Mutating a nanobody against the S1 motif domain of Helicobacter pylori bS1

The target was the S1 motif domain of small ribosomal subunit protein bS1 from Helicobacter pylori. The site lay across several strands and their neighboring loops, a surface that mixed aromatic, polar and charged side chains. All structures and binding effects described here were computed, and none was measured.

Target sequence: TEPVLGVVRQITPFGIFVKFKGIDGLVHYSEISHKGPVNPEKYYKEGDEVYVKAIAYDEEKRRLSLSIK

Starting nanobody (VHH): QVQLQESGGGLVQAGDSLRLSCAASGRTSGLIEMGWFRQAPGKEREFVAGIEWSTGITHYADFVKGRFTISRDNVKNTVYLQMNSLKPEDTAVYYCAALVDTYRGGRWVPLDYWGQGTQVTVSS

The predicted pose of the binder on its target:
């Protein structure tokens, strides 16, 4: 699918939480770089714009799993 | 609401092994992931290893190169780091971290928690 533009709302040691069009999503730290896991705190801050692709949806939590890579 | 208790650090010789443990207590029902980070003097804190809680999928920093193994005990909400073939450059304070989903205000809100750290010193 085409990447969509979202905004970083929260940075954690294990990933970043991104919102677009009222939908929450998580980019796991393994989904940021093809070179493997990265420390999200080194690369992102709240308010950053990122392009993401949806890879799964968790209906219970109403949250997307997202990828940057 | 979540407390992390680390143990197992110490002073060892190069080539030795250590096993770190980190037990999570409190409101752990929403546990997403636990893992280990380390910080050496004058350096930024860096990722070492992580384990996704529901799946058991593990992730390692490149520098680990098979020397460390992360594992978990789901019943005890405890994560372990088996550290083999230790080198002087592994000297650091090792921190346990956890990400826990909390339901509040009609939505899931993830919160991160950190232990106080345990010193690992590897002499040559």
């Amino acid at each position: 699918t085409e990447p969509v533009l979202g905004v970083v709302r929260q940075i954690t040691p294990f990933g970043i939480f991104v919102k677009f069009k009222g939908i929450d999503g998580l980019v796991h730290y393994s989904e940021i770089s093809h070179k493997g896991p990265v420390n999200p705190e080194k690369y992102y801050k709240e308010g950053d714009e990122v392009y993401v692709k949806a890879i799964a949806y968790d209906e219970e939590k109403r949250r997307l799993s997202l990828s940057i890579k | 609401q979540v407390q992390l208790q680390e143990s197992g650090g110490g002073l060892v010789q190069a080539g030795d092994s250590l096993r770190l443990s980190c037990a999570a207590s409190g409101r752990t029902s929403g546990l997403i992931e636990m893992g280990w980070f380390r910080q050496a003097p004058g350096k930024e804190r860096e990722f070492v290893a992580g384990i996704e809680w529901s799946t058991g999928i593990t992730h390692y920093a490149d520098f680990v190169k098979g020397r460390f193994t992360i594992s978990r005990d789901n019943v005890k909400n405890t994560v372990y780091l088996q550290m083999n073939s230790l080198k002087p450059e592994d000297t650091a304070v090792y921190y346990c971290a956890a990400l826990v989903d909390t339901y509040r205000g009609g939505r899931w809100v993830p919160l991160d928690y950190w232990g106080q750290g345990t010193q690992v010193t590897v002499s040559s």

Residues are numbered sequentially along each chain, not by an antibody scheme, and belong to the nanobody unless assigned to the target. Each step was made on, and compared with, the template: the best design up to that point.

Step 1. The mutation p.Pro110Val replaced a CDR3 proline that rested on target Phe17 and hydrogen-bonded through its backbone to target Gln10. Predicted binding was about the same, and the template stayed. Valine kept both contacts, suggesting that neither required the proline ring.

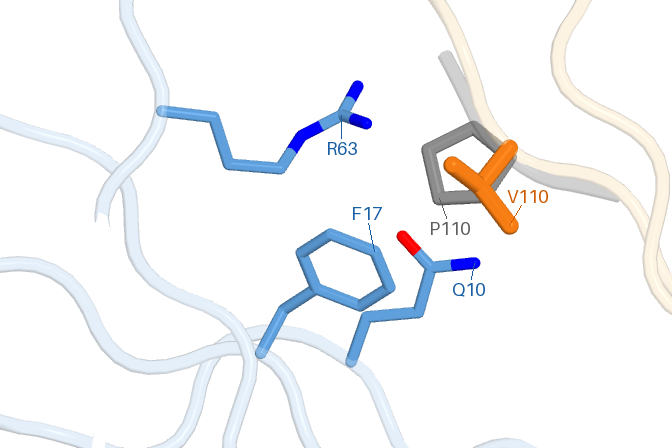
Close-up of p.Pro110Val, with the old side chain in gray, the new one in orange and target Gln10, Phe17 and Arg63 in blue. Throughout, dashed lines are the polar contacts of just the one model drawn; only those that persist from model to model count as bonds in the text.

Step 2. In CDR3, p.Asp101Pro removed a carboxylate that formed salt bridges with target Lys61 and Arg63. The calculation strongly disfavored it. Proline found no lasting contact, the nanobody shifted, and Glu33 lost its hydrogen bond to target Tyr29. The acid had probably anchored the loop to this basic patch, though proline may also have bent the backbone.

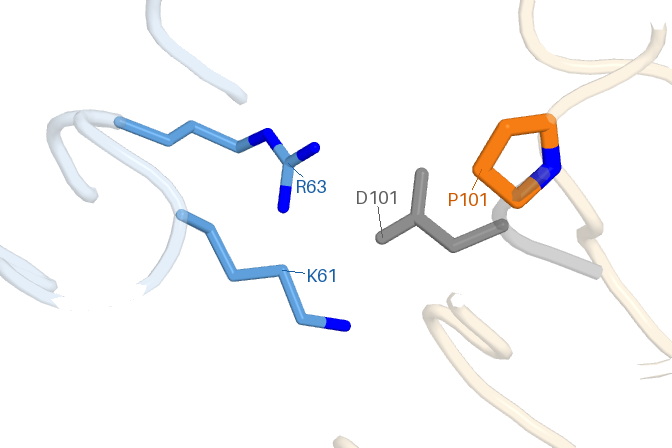
The p.Asp101Pro mutation beside target Lys61 and Arg63.

Step 3. The pair p.Glu33Val/p.Gly35Trp altered CDR1. Glu33 had lain against target Phe14, His28 and Tyr29, hydrogen-bonding to the latter two, while Gly35 only grazed target Phe14. Predicted affinity was far lower. No reliable binding orientation emerged, so lost hydrogen bonds and added bulk remained possible, inseparable causes.

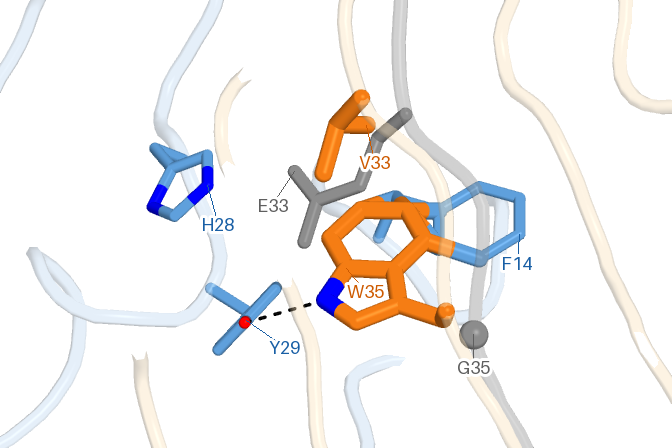
Both p.Glu33Val and p.Gly35Trp, with target Phe14, His28 and Tyr29.

Step 4. On its own, p.Glu33Leu swapped that hydrogen-bonding glutamate for a hydrocarbon of similar size. This was predicted to be harmful. Leucine touched target Phe14, Leu26 and His28, but both hydrogen bonds disappeared and the nanobody moved. Although lined with rings, this spot apparently needed a partner for their polar groups.

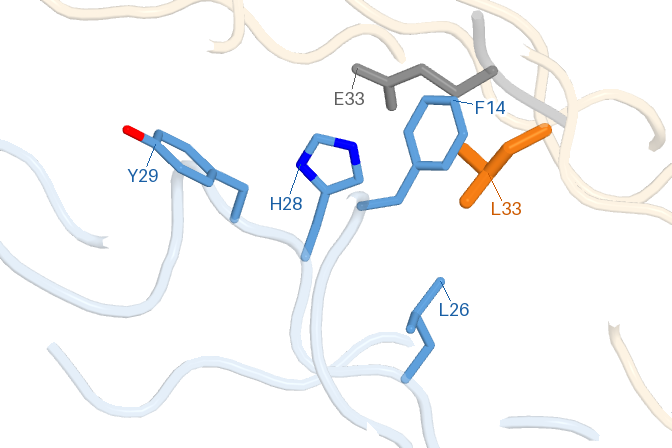
A view of p.Glu33Leu among target Phe14, Leu26, His28 and Tyr29.

Step 5. The combination p.Gly30Ser/p.Pro110Ala changed a CDR1 glycine with no regular target contact and the proline beside target Gln10 and Phe17. Predicted binding was stronger, and this became the template. Ser30 brushed target Lys61, while Ala110 preserved the proline's contacts. Such small differences did not explain the gain, and neither mutation could be credited alone.

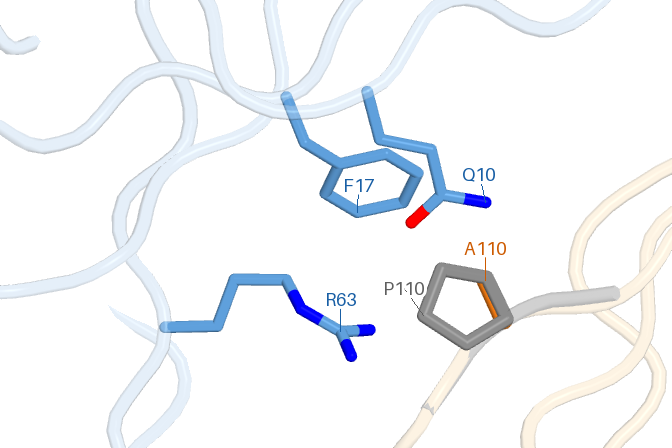
The p.Pro110Ala mutation with target Gln10, Phe17 and Arg63.

Step 6. With p.Gly35Leu/p.Ala97Pro, two small residues near target Phe14 grew: Gly35 had skimmed its ring, and Ala97 of CDR3 had sat against it. The pair was disfavored by the calculation. Leu35 reached target Pro13, Phe14 and Tyr29, and Pro97 still met target Phe14. However, Phe37, Glu52 and Leu99 lost contact with target Phe14, His28 and Thr12, respectively, so the new packing seemed to come at the expense of the old.

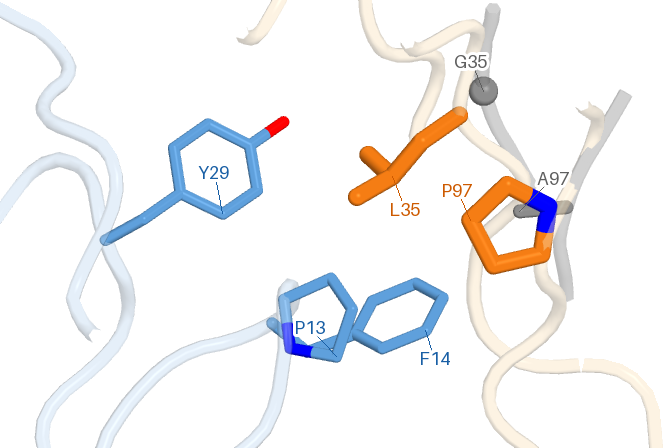
The p.Gly35Leu/p.Ala97Pro pair near target Pro13, Phe14 and Tyr29.

Step 7. Late in CDR3, p.Asp112Leu replaced an aspartate that leaned on target Pro13. Predicted affinity was higher, and the mutation joined the template. Leucine covered both Pro13 and Phe14 of the target, and Leu99 gained contact with target Phe17. A hydrophobic side chain probably suited this nonpolar loop better than a carboxylate with no salt bridge to the target.

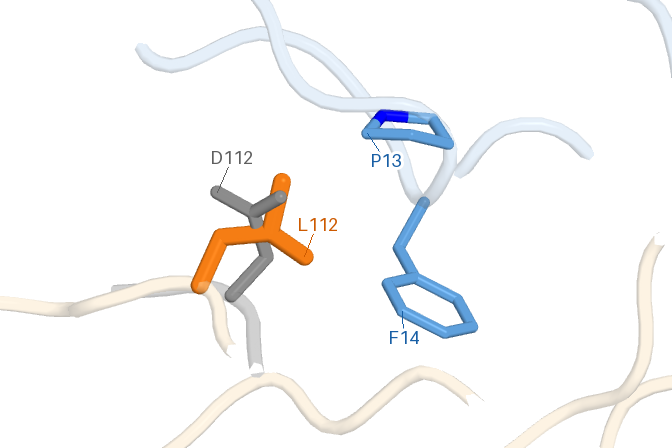
Close-up of p.Asp112Leu against target Pro13 and Phe14.

Step 8. Neither CDR3 residue changed by p.Tyr103Leu/p.Leu111Thr had consistently touched the target. The pair was predicted to be helpful and was carried forward. The new residues made no steady target contact either, leaving the gain unexplained; an effect on loop shape was one possibility.

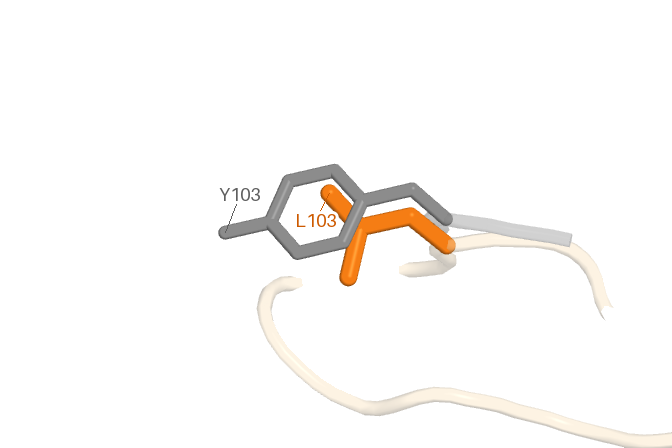
The p.Tyr103Leu mutation, with no target residue close enough to draw.

Step 9. The mutation p.Ala97Phe put an aromatic ring where a methyl group had met target Phe14. Predicted binding was much weaker. The complex could not be modelled with confidence, perhaps because there was no room for a second ring.

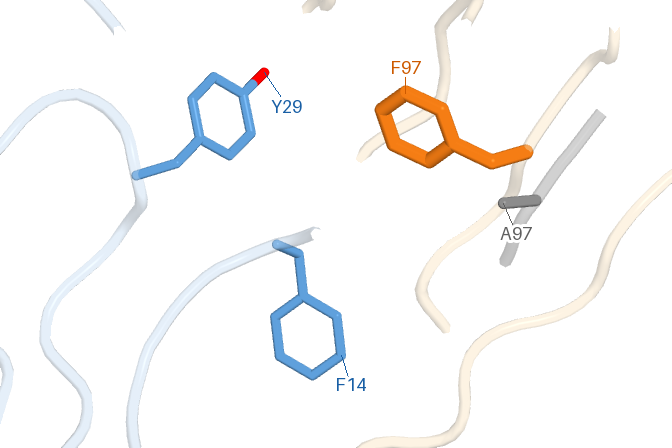
A view of p.Ala97Phe with target Phe14 and Tyr29.

Step 10. In CDR2, p.Gly50Asp added an acid at a glycine that lightly touched target Tyr29. It was predicted to be very harmful. Asp50 contacted target Phe14 and hydrogen-bonded to target Tyr29, but Glu33 lost both its bond and its packing with that tyrosine. The new side chain appeared to displace an existing partner.

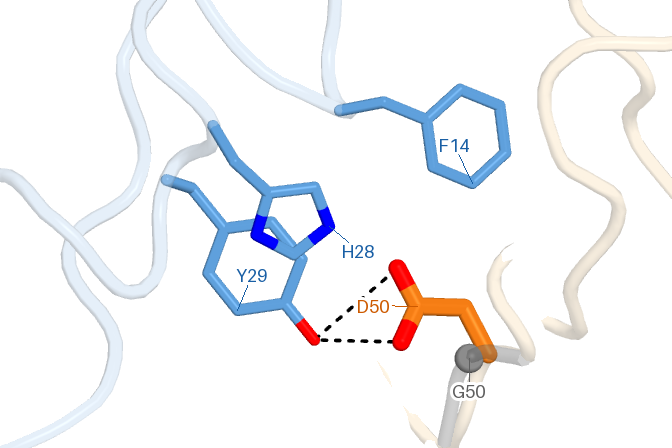
The p.Gly50Asp mutation facing target Phe14, His28 and Tyr29.

Step 11. The CDR1 mutation p.Ile32Arg replaced an isoleucine at the fringe of target Phe17, Leu26 and Arg63. Predicted affinity was lower. Arg32 lay against target Leu26 and Arg63, bringing two positive charges together, and Asp101 lost its salt bridge to target Lys61. These costs probably outweighed a new backbone hydrogen bond from the nanobody's Ser30 to target Arg63.

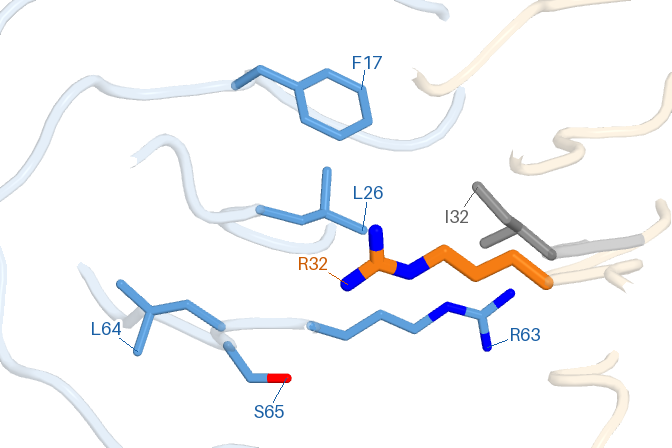
Close-up of p.Ile32Arg with target Phe17, Leu26, Arg63, Leu64 and Ser65.

Step 12. Next, p.Gly50Leu gave the glycine bordering target Tyr29 a nonpolar side chain. The calculation heavily disfavored it. Leu50 met target Phe14 and His28, while both Glu33 and His59 parted from target Tyr29. Since aspartate had also broken the Glu33 bond, occupying this space seemed to matter more than charge.

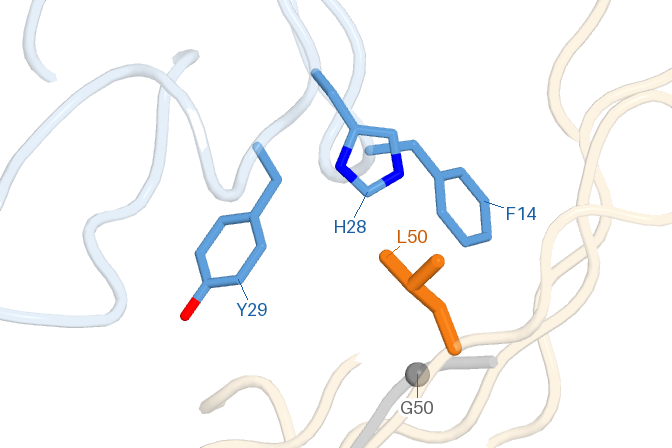
The p.Gly50Leu mutation beside target Phe14, His28 and Tyr29.

Step 13. The pair p.Gly50Thr/p.Leu112Val changed the same glycine near target Tyr29 and shortened the leucine covering target Pro13 and Phe14. Predicted binding was weaker. Thr50 hydrogen-bonded to target Tyr29, and Glu33 again lost its hold there. Val112 touched target Thr12 and Pro13 but no longer Phe14. Either change could have contributed.

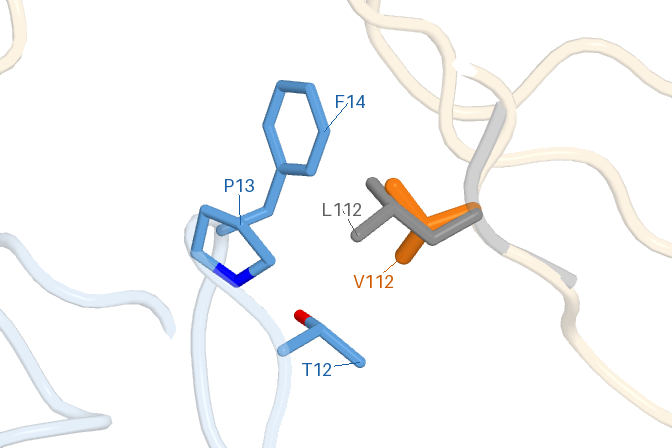
A view of p.Leu112Val with target Thr12, Pro13 and Phe14.

Step 14. In p.Asp101Tyr/p.Ala110Val, the aspartate paired with target Lys61 and Arg63 changed along with the alanine at target Gln10 and Phe17. Predicted affinity was much lower. Tyr101 only skirted target Lys61, Arg62 and Arg63, whereas Val110 retained the alanine's contacts. The missing salt bridges were the likelier cause, as valine had been predicted to be harmless in place of proline in step 1.

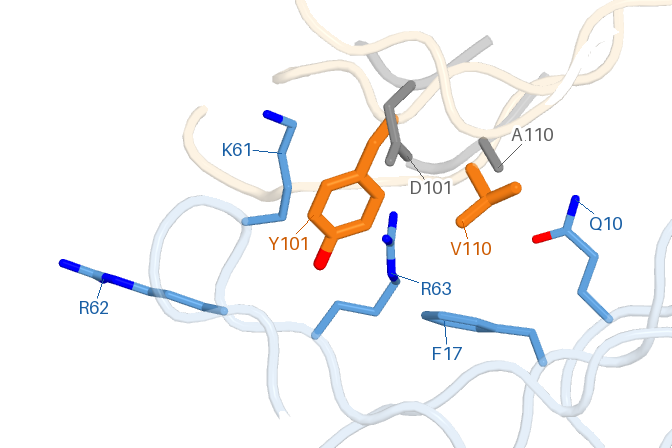
Both p.Asp101Tyr and p.Ala110Val, with target Gln10, Phe17, Lys61, Arg62 and Arg63.

Step 15. Together, p.Glu33Ile/p.Gly50Leu replaced the glutamate bonded to target His28 and Tyr29 and the glycine next to that tyrosine. The pair was predicted to be severely harmful. Both new side chains packed only against target Phe14, the nanobody shifted, and His59 left target Tyr29. A hydrophobic pair evidently did not substitute for the polar arrangement, even though Glu52 gained a hydrogen bond to target His28.

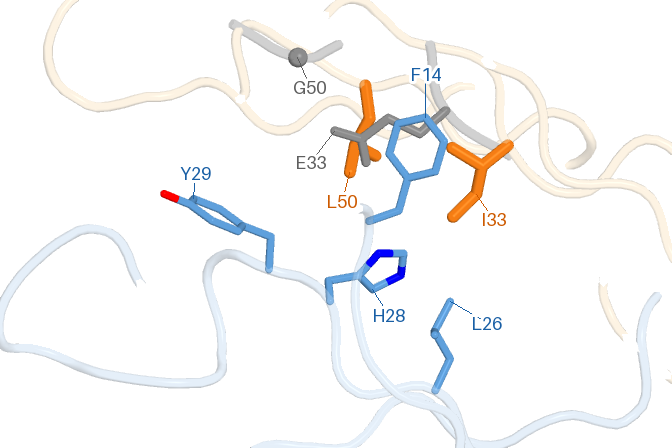
The p.Glu33Ile/p.Gly50Leu pair among target Phe14, Leu26, His28 and Tyr29.

Step 16. The mutations p.Glu52Trp/p.Asp101Thr removed two acids, one in CDR2 against target His28 and the other bridging target Lys61 and Arg63. Predicted binding was far weaker. The nanobody settled differently, with Trp52 on target Leu26 and Ser65, Thr101 scarcely reaching target Arg63, and Glu33 detached from target Tyr29. Losing the charge at 101 fitted the earlier results, but the tryptophan's share was unknown.

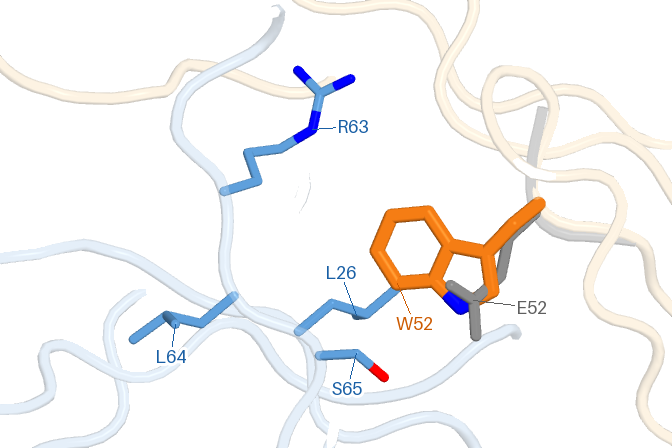
Close-up of p.Glu52Trp with target Leu26, Arg63, Leu64 and Ser65, the old nanobody laid onto the new pose.

Step 17. With p.Gly35His/p.Leu99Met, the glycine at the edge of target Phe14 changed, as did the CDR3 leucine spanning target Thr12, Phe14 and Phe17. The calculation strongly disfavored the result. His35 contacted target Phe14 and hydrogen-bonded to target Tyr29, but Met99 kept only target Phe14, and Ala110 lost its backbone bond to target Gln10. As in step 6, Phe37 and Glu52 lost contacts, hinting that a side chain at 35 crowded the interface.

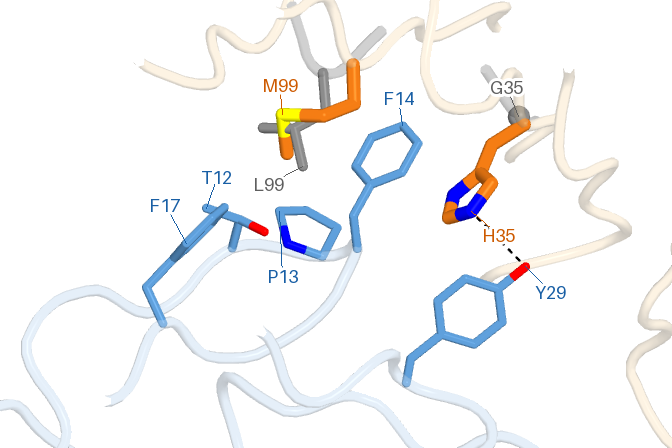
The p.Gly35His/p.Leu99Met pair with target Thr12, Pro13, Phe14, Phe17 and Tyr29.

Step 18. The CDR3 pair p.Leu99Pro/p.Arg107Lys replaced the leucine on target Thr12, Phe14 and Phe17 and an arginine that formed a salt bridge with target Asp24 while lying near the like-charged target Lys19. Predicted affinity was far lower. Pro99 reached only target Phe14, and Lys107 had no stable target contact. Reduced packing and the lost salt bridge were both plausible causes.

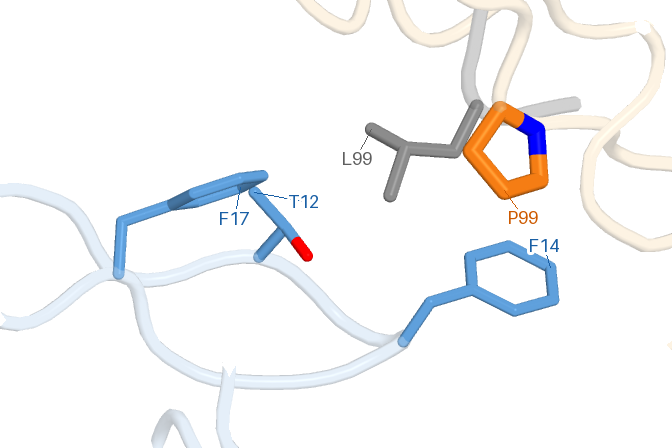
A view of p.Leu99Pro with target Thr12, Phe14 and Phe17.

The best design overall was the template from step 8, carrying p.Gly30Ser/p.Tyr103Leu/p.Pro110Ala/p.Leu111Thr/p.Asp112Leu. Its interface was modelled with confidence, and its predicted binding was much stronger than that of the starting nanobody.

Final sequence: QVQLQESGGGLVQAGDSLRLSCAASGRTSSLIEMGWFRQAPGKEREFVAGIEWSTGITHYADFVKGRFTISRDNVKNTVYLQMNSLKPEDTAVYYCAALVDTLRGGRWVATLYWGQGTQVTVSS

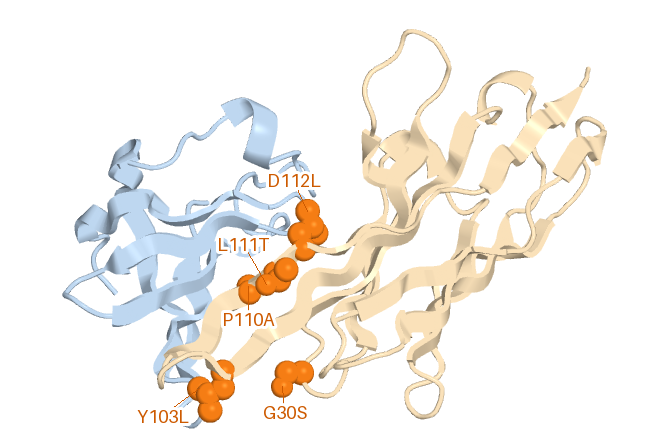
The whole final complex, with the target in pale blue, the nanobody in pale orange and side chains that differ from the start as orange spheres.

For this target, the predictions favored hydrophobic cover over its Pro13, Phe14 and Phe17. Leucine at 112 was the only individually demonstrated gain in the calculations, and it worked alongside Leu99 and the framework residues Phe37 and Trp114. Position 110 kept its backbone bond to target Gln10 as proline, valine or alanine.

They also favored two acidic anchors: Glu33, hydrogen-bonded to target His28 and Tyr29, and Asp101, paired with target Lys61 and Arg63. Phe47, Glu52 and His59 added packing around the first anchor. At the margins, Arg107 and Glu44 formed salt bridges with target Asp24 and Lys42, respectively, though neither was tested alone.

Finally, the predictions favored glycine at 50, alanine at 97 and, on the evidence of paired mutations only, glycine at 35. They argued against adding bulk at these positions, placing a positive charge beside target Arg63, or making any new contact that cost one of the anchors.